# Designing a minibinder against THEM4

The target was the acyl-coenzyme A thioesterase THEM4 from Chloroflexota.

Target sequence: MKRRMLKQPSSSNCFVCGRDNPIGLRMHFFTAEDGCVHADYVPRAEHQGYPGVMHGGLITAMLDEIIGRTAIANDLWCMTAKLEVRFRKPVPIGAPLKIMGEITKNSGRLLEGHGEIRLSDGSLAAEAHATYLRIPDDQLAEFKRALTDWRVDE

Starting binder sequence: GAVEYTFNLDTPKGLKVLKKLLARLGFNVEDLDADKVKELMKILADNQYLMPRSVEVEYDPEKDTFTVTDKKAELLDADDVEEAEGVTMTVLN

Folding the sequences together gives this model.
């Protein structure tokens, strides 16, 4: 069965999604019909912490981005207020990763979410619980103008 | 003028008034108990830059109290606060 997925926009310089960031991850994000957000990624040698293992800070950045992208997919523009990450298994360099995010609770201006990274055998390597605050109305227009190259990549 | 509210959430009236203020700020807090409201208030105090520019939230960990500055005096009516145990209001100029 083929799953219908919609590719999300990206910016030019974001560390995680930025198309033109020379030191970035250049991840691509896809929204599923159930509203969850997915990404695939294979870490390279440049992403290591200890030799052969992906740096925990990069794992954290991926989880923050995938969860926040679930809010953006529903036009809920927010910023991270709290992020708690649990590292379950090392993420080897070269291992294909499945990354997924979802919003688990919407309390108006407060959003809660969950994200996970799984290895190719399906095992959970890392996960996060996040709290987001929606950008207040008196700041939102200014924030959106700063995203001048926000588009779906070809 | 600006007004400043200080909340002690150990009273049901203080909690009720704070929930009304939070609803005016766009939070769905109707079903939260005092502990969950305190958790939310700490998040807001720690992330002040994500509050409307007219609103400031501070937490005093020694007194376990929250102070909300409402620069436009538009979040609560006088009737909401009058004689409410656990809420102190100060007019600022």
């Amino acid at each position: 069965m083929k799953r219908r997925m919609l590719k999300q926009p990206s910016s030019s310089n974001c560390f995680v999604c930025g198309r033109d960031n020379p030191i970035g991850l250049r991840m691509h994000f896809f929204t599923a019909e159930d509203g969850c957000v997915h990404a695939d990624y294979v870490p390279r040698a440049e992403h290591q912490g200890y030799p052969g293992v992906m740096h925990g800070g990069l794992i954290t950045a991926m989880l923050d981005e995938i969860i926040g992208r679930t809010a953006i997919a529903n036009d809920l523009w927010c910023m991270t207020a709290k992020l708690e990450v649990r590292f379950r298994k090392p993420v080897p360099i070269g291992a294909p990763l499945k990354i997924m995010g979802e919003i688990t609770k919407n309390s108006g201006r407060l959003l809660e979410g969950h994200g996970e990274i799984r290895l190719s055998d399906g095992s959970l390597a890392a996960e996060a619980h996040a709290t987001y605050l929606r950008i207040p109305d008196d700041q939102l227009a200014e924030f959106k103008r700063a995203l001048t190259d926000w588009r779906v990549d070809e | 003028g600006a007004v400043e509210y200080t909340f002690n959430l150990d009273t049901p009236k203080g909690l009720k008034v704070l929930k009304k203020l939070l609803a005016r700020l766009g939070f769905n807090v109707e079903d939260l108990d005092a502990d969950k409201v305190k958790e939310l208030m700490k998040i807001l105090a720690d992330n002040q830059y994500l509050m409307p520019r007219s609103v400031e939230v501070e937490y005093d960990p020694e007194k376990d109290t929250f102070t909300v500055t409402d620069k436009k005096a538009e979040l609560l009516d006088a009737d909401d606060v009058e004689e409410a145990e656990g809420v102190t209001m100060t007019v600022l100029n």

Every structure and binding outcome here came from prediction, and none was measured.

## Trial 1: Leu32Arg

Leu32Arg probably left the binder holding the target more tightly, and it became the running best. Leu32, in a binder loop, had no steady target contact. Arg32 formed a salt bridge with the target's Glu112, hydrogen-bonded to Ser107 and lay against Lys105. Arginine's long, charged side chain can reach several polar partners, which apparently outweighed the like charge of Lys105. That target lysine also gained a salt bridge with the binder's Asp31.

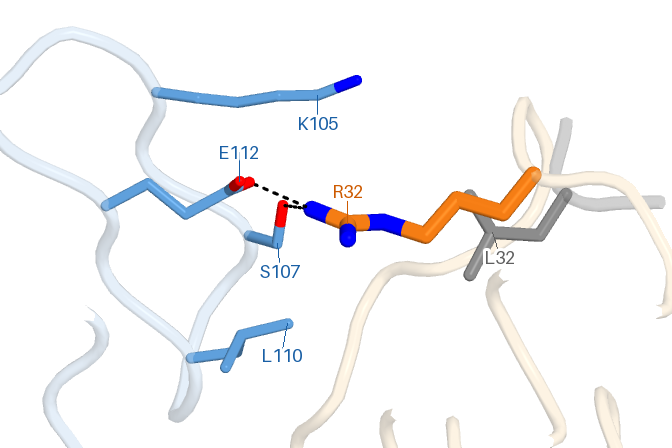
Leu32Arg is shown with the old side chain in gray, the new one in orange, and target residues Lys105, Ser107, Leu110 and Glu112 in blue. In every panel, a dashed line is a polar contact in that particular model; the text counts only contacts that most of the models share.

## Trial 2: Phe27Tyr + Glu39Lys + Arg53His

Incorporating Phe27Tyr + Glu39Lys + Arg53His was predicted to reduce affinity, so the running best stood. Phe27, in a binder loop, had rested against the target's Arg109, Leu110 and Leu133, and tyrosine kept only Arg109 and Leu110. Reversing the charge at position 39, in the binder's second helix, removed a salt bridge to target Lys82. Histidine at loop position 53 gave up another, to target Glu142. No swap could be blamed individually.

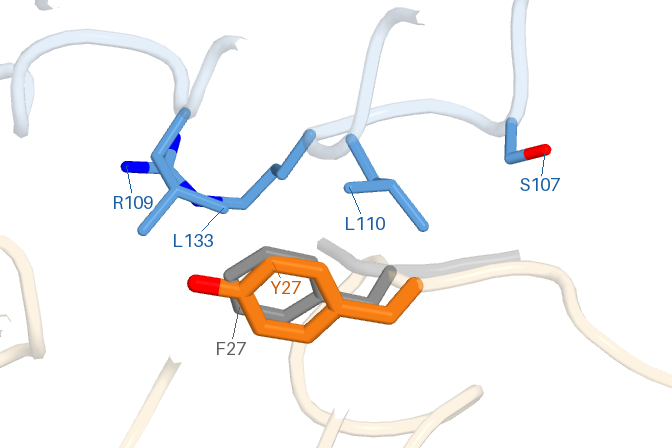
Phe27Tyr is shown with target Ser107, Arg109, Leu110 and Leu133.

## Trial 3: Leu25Met + Phe27Ala + Glu39Arg

The predicted interface for Leu25Met + Phe27Ala + Glu39Arg was far worse than that of the running best, and the swaps were dropped. Position 25, in the binder's first helix, only grazed target Arg109 with either side chain. Ala27 retained Leu110 but lost Arg109 and Leu133, and Arg39 lost the bridge to Lys82. Trading a broad ring for a methyl group plausibly left this patch poorly covered, although the charge reversal may have contributed.

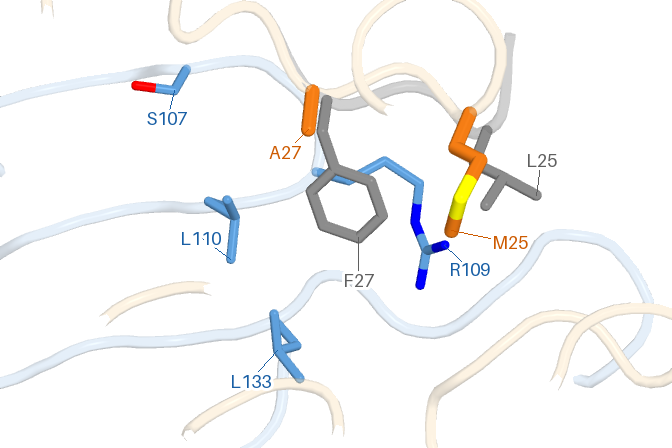
Phe27Ala and Leu25Met are shown with target Ser107, Arg109, Leu110 and Leu133.

## Trial 4: Asn28Lys + Ile43Leu

Asn28Lys + Ile43Leu probably left binding about as tight as before, and the running best was kept. Loop residue 28 still hydrogen-bonded to target Ser107, a backbone-to-backbone link that needs no particular side chain, and lysine also touched Gly108. In the second helix, Leu43 added target Ala81 to the Leu133 contact that isoleucine had made. The loss of the bridge between binder Asp31 and target Lys105 may have offset these additions.

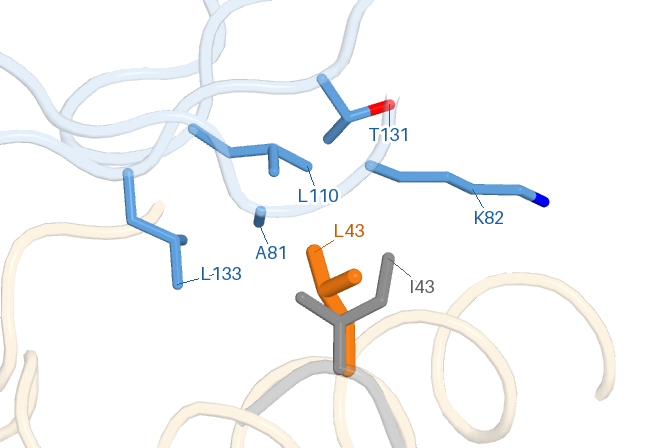
Ile43Leu is shown with target Ala81, Lys82, Leu110, Thr131 and Leu133.

## Trial 5: Leu25Tyr + Arg32Lys + Leu44Ile

Incorporating Leu25Tyr + Arg32Lys + Leu44Ile was expected to weaken binding, so none was retained. Tyr25 remained at the fringe of target Arg109. Lys32 kept arginine's charge but none of its steady contacts, although binder Lys36 now paired with target Glu112. In the second helix, Leu44 had sat against target Leu133, which isoleucine only brushed. Even conservative swaps alter shape and hydrogen bonding, and either lost contact site could have mattered.

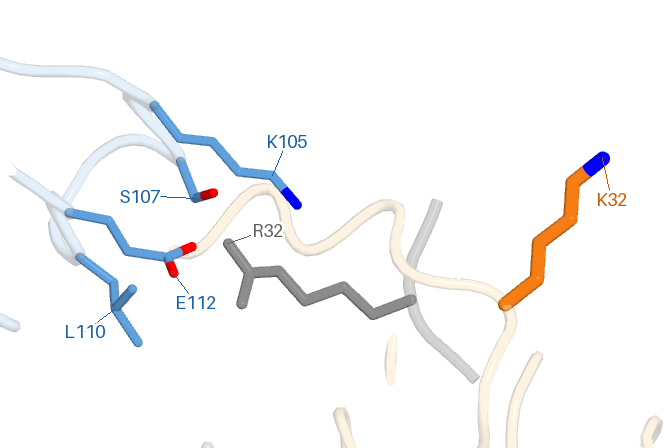
Arg32Lys is shown with target Lys105, Ser107, Leu110 and Glu112.

## Trial 6: Phe27Tyr + Asn28Lys

The modelled interface for Phe27Tyr + Asn28Lys was about equal to that of the running best, which stayed in place. Tyr27 again covered target Arg109 and Leu110 without Leu133, and Lys28 preserved the backbone link to Ser107. Binder Leu50 and Met51 lost backbone hydrogen bonds to target Arg109 and Gln139, at no evident net cost. Tyrosine thus seemed tolerable, pointing suspicion in trial 2 toward the other swaps.

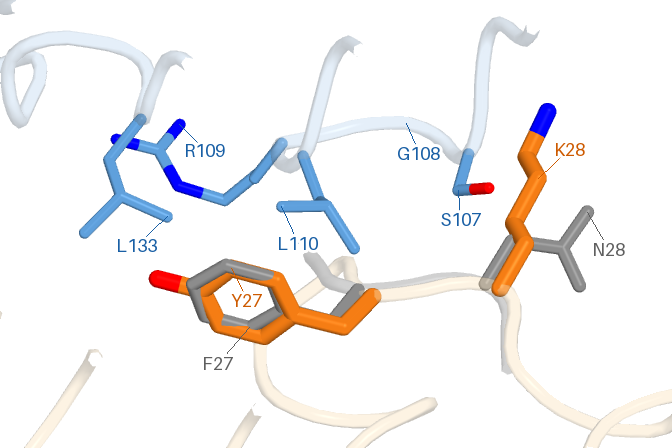
Phe27Tyr and Asn28Lys are shown with target Ser107, Gly108, Arg109, Leu110 and Leu133.

## Trial 7: Phe27Lys + Ile43Leu + Asn47Arg

Phe27Lys + Ile43Leu + Asn47Arg probably left the binder holding far less tightly, and the set was discarded. The variant could not be placed reliably on the target, so its contacts were unknown. Previously, binder Phe27, Ile43 and loop residue Asn47 had all touched target Leu133. Since Leu43 had been tolerated, the likelier trouble was putting positive charges onto a largely nonpolar patch bordered by target Arg109.

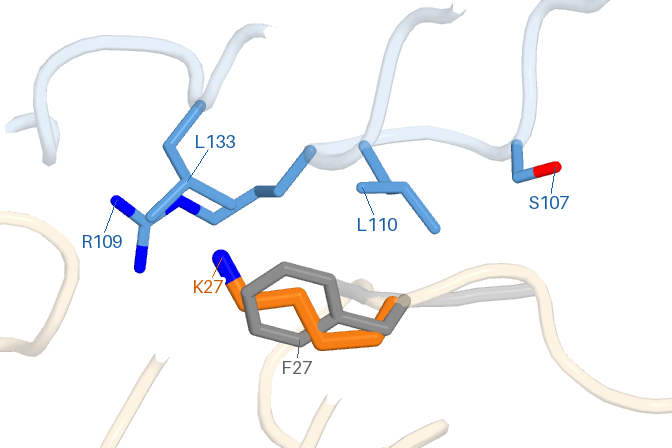
Phe27Lys, with the variant laid onto the earlier design's pose, is shown with target Ser107, Arg109, Leu110 and Leu133.

## Trial 8: Phe27Tyr + Ile43Leu + Arg53Asn

Incorporating Phe27Tyr + Ile43Leu + Arg53Asn was predicted to boost affinity, giving a new running best. Tyr27 lay on target Arg109 and Leu110, while residue 43 shifted from Leu133 to Thr131. Asn53 surrendered the Glu142 salt bridge and only skimmed Asp138, and binder Tyr49 regained contact with target Met79. The contacts did not clearly explain the gain, but the bridge from position 53 appeared dispensable.

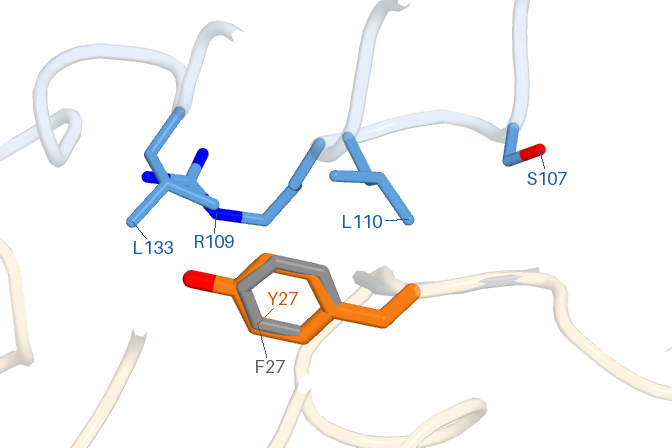
Phe27Tyr is shown with target Ser107, Arg109, Leu110 and Leu133.

## Trial 9: Leu43Ala + Leu44Pro + Asn53Leu

The predicted interface for Leu43Ala + Leu44Pro + Asn53Leu was much worse than that of the running best, which was retained. No dependable binding arrangement emerged. Binder Leu43 and Leu44 had covered target Thr131 and Leu133, whereas Asn53 had been peripheral. Alanine removes nonpolar bulk, and proline lacks the backbone hydrogen a helix needs, so damage to the second helix's binding face was a reasonable inference.

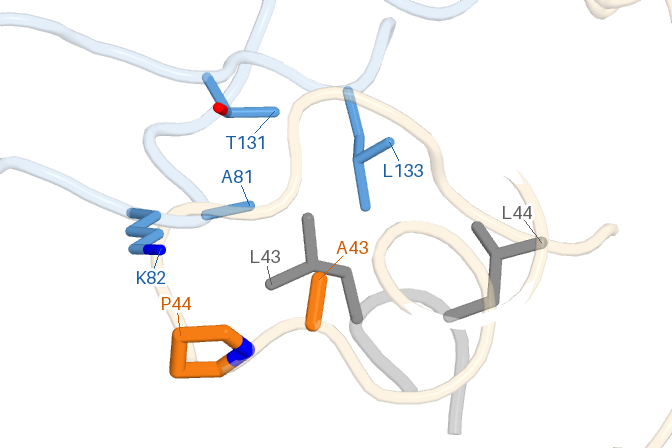
Leu43Ala and Leu44Pro, with the variant laid onto the earlier design's pose, are shown with target Ala81, Lys82, Thr131 and Leu133.

## Trial 10: Tyr27Trp

Tyr27Trp probably loosened binding greatly, and tyrosine stayed. The ring at position 27 had rested on target Arg109 and Leu110, but with tryptophan the binder's placement became uncertain. As the only swap, it accounted for the loss. The site accepted phenylalanine and tyrosine, so the fused double ring was presumably too bulky or poorly shaped.

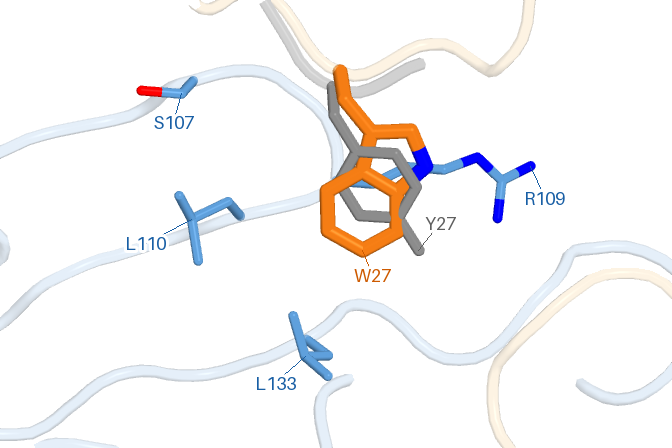
Tyr27Trp is shown with target Ser107, Arg109, Leu110 and Leu133.

## Trial 11: Val29Ile + Arg32Asn + Glu39Gln

Incorporating Val29Ile + Arg32Asn + Glu39Gln was expected to cut affinity sharply, and the running best held. Loop residue 29 merely exchanged a glancing contact with target Leu110 for one with Ser107. Short, neutral Asn32 lost the links to Ser107 and Glu112, and Gln39 lost the bridge to Lys82. New contacts between binder Asn53 and target Asp138 apparently could not compensate.

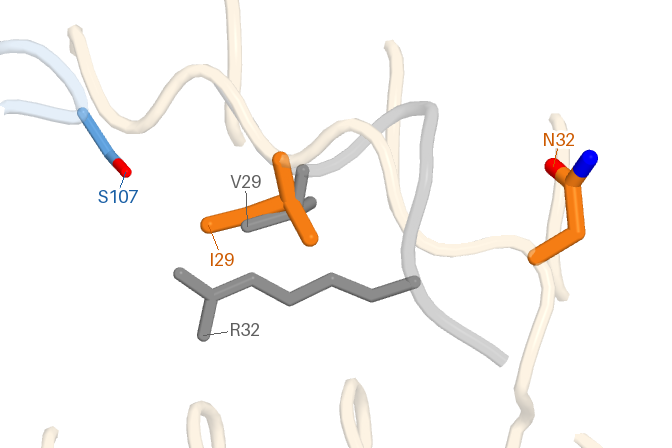
Arg32Asn and Val29Ile, with the old binder laid onto the new pose, are shown with target Ser107.

## Trial 12: Thr11Ser + Leu40Ile

The computed interface for Thr11Ser + Leu40Ile was better than that of the running best, and both swaps were carried forward. Binder position 11, in a loop, had no steady target contact before or after. In the second helix, Ile40 met target Leu110 as leucine had. Binder Arg32 now leaned on target Lys105, and binder Lys36 bridged to Glu112. Isoleucine's different branching may have adjusted the fit, though neither swap was tested alone.

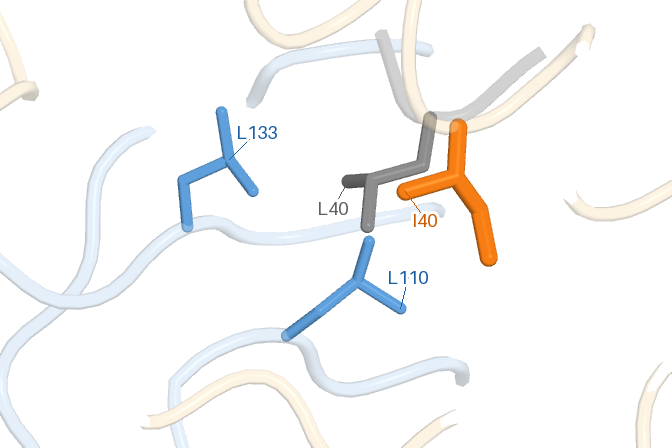
Leu40Ile is shown with target Leu110 and Leu133.

## Trial 13: Arg32His + Glu39Gln + Leu44Phe

Arg32His + Glu39Gln + Leu44Phe probably made binding far weaker, so the variant was set aside. His32 still touched target Lys105 but lost Ser107 and Glu112, and Gln39 again lost Lys82. Phe44 spread across target Leu110 as well as Leu133, while binder Asn47 lost its contact with Leu133. The larger ring evidently did not make up for the missing polar links, and may itself have crowded the site.

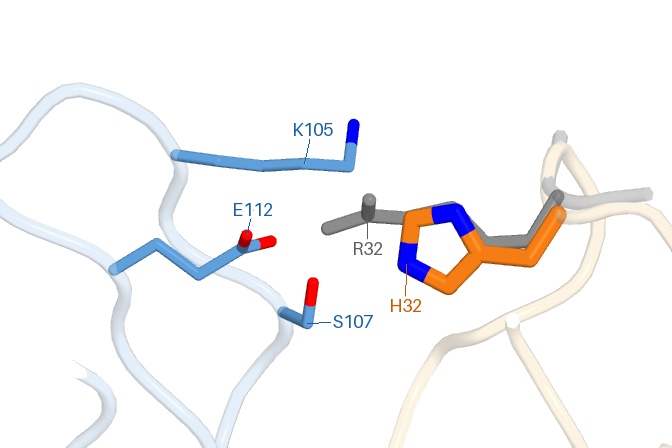
Arg32His is shown with target Lys105, Ser107 and Glu112.

## Trial 14: Asp31Glu + Ile40Leu + Leu50Trp

Incorporating Asp31Glu + Ile40Leu + Leu50Trp was predicted to reduce affinity greatly, and the running best was unchanged. Glu31, despite its matching charge, lost the loop's salt bridge to target Lys105. Leu40 still met Leu110, but the bridge from binder Lys36 to target Glu112 disappeared. Loop residue Leu50 had nestled among target Met79, Leu133 and Pro136, whereas tryptophan reached only Met79. The rigid ring probably fitted poorly, though its share of the loss was unknown.

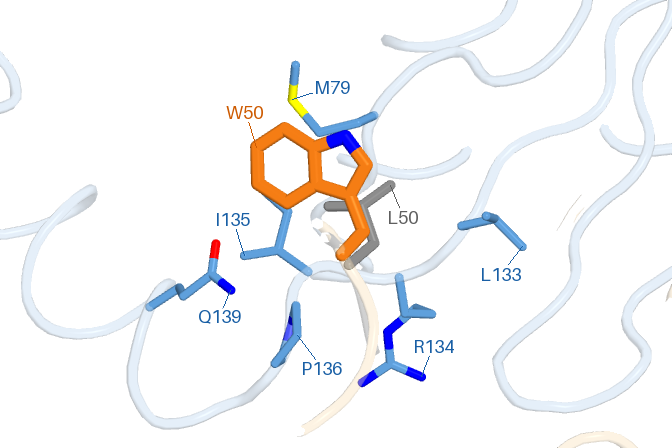
Leu50Trp is shown with target Met79, Leu133, Arg134, Ile135, Pro136 and Gln139.

## Trial 15: Tyr27Phe + Leu43Val + Asn53Met

The modelled interface for Tyr27Phe + Leu43Val + Asn53Met was worse than that of the running best, so these swaps were left behind. Phe27 kept tyrosine's contacts with target Arg109 and Leu110, and Met53 stayed marginal to Asp138. Leu43 had pressed on target Lys82 and Thr131, but valine only grazed Ala81, Thr131 and Leu133. Its shorter reach was the most visible candidate for the decline.

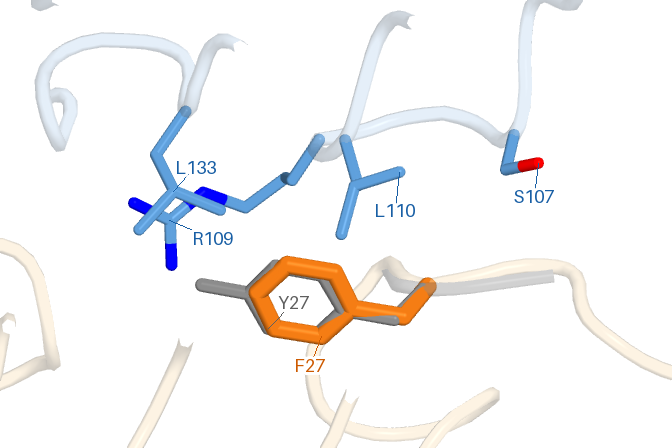
Tyr27Phe is shown with target Ser107, Arg109, Leu110 and Leu133.

## Trial 16: Asp33Glu + Lys36Asp + Ala78Glu

Asp33Glu + Lys36Asp + Ala78Glu probably tightened binding, and this variant became the running best. Binder positions 33, in a loop, and 78, in the third helix, had no steady target contact before or after. In the second helix, Asp36 lost lysine's bridge to target Glu112, and Glu39 lost its bridge to Lys82. The contacts therefore did not explain the gain. A more negative binder might suit a target face bearing Lys82, Lys105 and Arg109, but that remained conjecture.

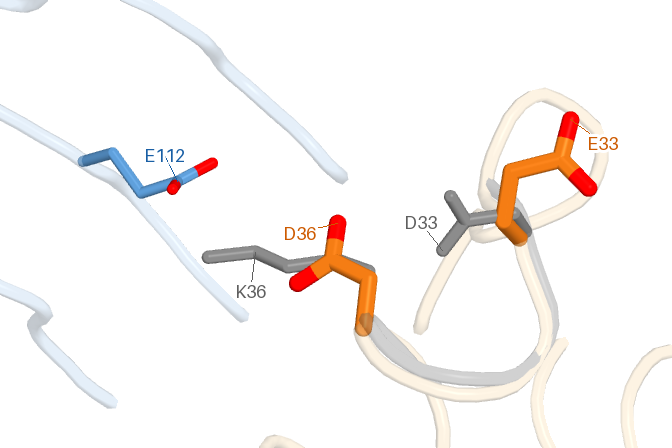
Lys36Asp and Asp33Glu are shown with target Glu112.

## Trial 17: Leu25Phe + Met51Ile

Incorporating Leu25Phe + Met51Ile was expected to lower affinity, and neither was kept. Binder residue 25 still only brushed target Arg109, and loop residue 51 still only brushed Pro136. Binder Pro52 gained a contact with target Arg109. Nothing in these contacts accounted for the decline.

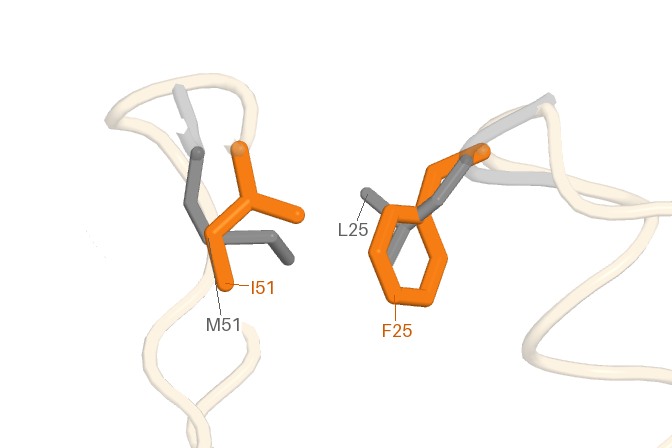
Leu25Phe and Met51Ile are shown, with no target residue close enough to be drawn.

## The overall best design

The design from trial 16 was the overall best, with a confidently modelled interface and far better predicted binding than the start. It carried Thr11Ser + Phe27Tyr + Leu32Arg + Asp33Glu + Lys36Asp + Leu40Ile + Ile43Leu + Arg53Asn + Ala78Glu.

Final binder sequence: GAVEYTFNLDSPKGLKVLKKLLARLGYNVEDREADDVKEIMKLLADNQYLMPNSVEVEYDPEKDTFTVTDKKAELLDEDDVEEAEGVTMTVLN

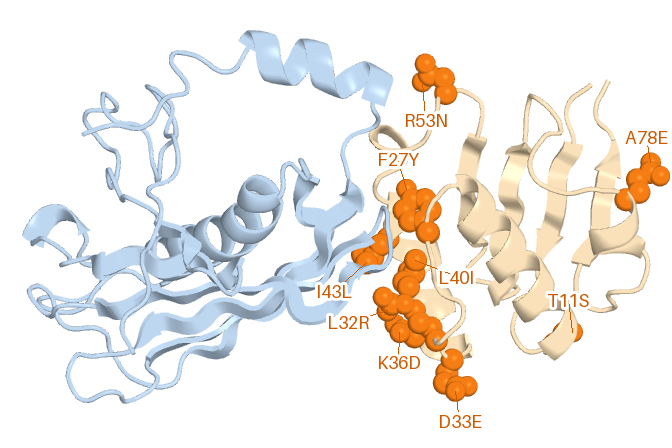
The whole final complex is shown with the target in pale blue, the binder in pale orange, and side chains that differ from the start as orange spheres.

## What this target wants from a binder

The predictions favored a binder loop running along target residues 105 to 112. Binder Gly26 and Asn28 made backbone hydrogen bonds to target Arg109 and Ser107. Position 27 suited a single aromatic ring, tyrosine or phenylalanine, over target Arg109 and Leu110. Position 32 suited arginine, which engaged both Ser107 and Glu112 and was the only swap to improve predicted binding on its own. Beside it, binder Asp31 paired with target Lys105.

The predictions also favored medium-sized aliphatic side chains on the adjoining surface: binder Ile40 on target Leu110, Leu43 on Thr131, Leu44 on Leu133, and Leu50 among Met79, Leu133 and Pro136. Binder Asn47 and the backbone of Tyr49 added contacts with target Leu133 and Gln139. Salt bridges from binder positions 36 and 53 appeared unnecessary. Every variant that replaced Glu39 fared worse, although its own bridge was absent from the final design.

The clearest thing to avoid was tryptophan at binder position 27. The predictions also disfavored alanine or lysine there, replacements for Arg32 or Leu44, small side chains at 43, arginine at 47 and tryptophan at 50, though each of these was seen only alongside other swaps.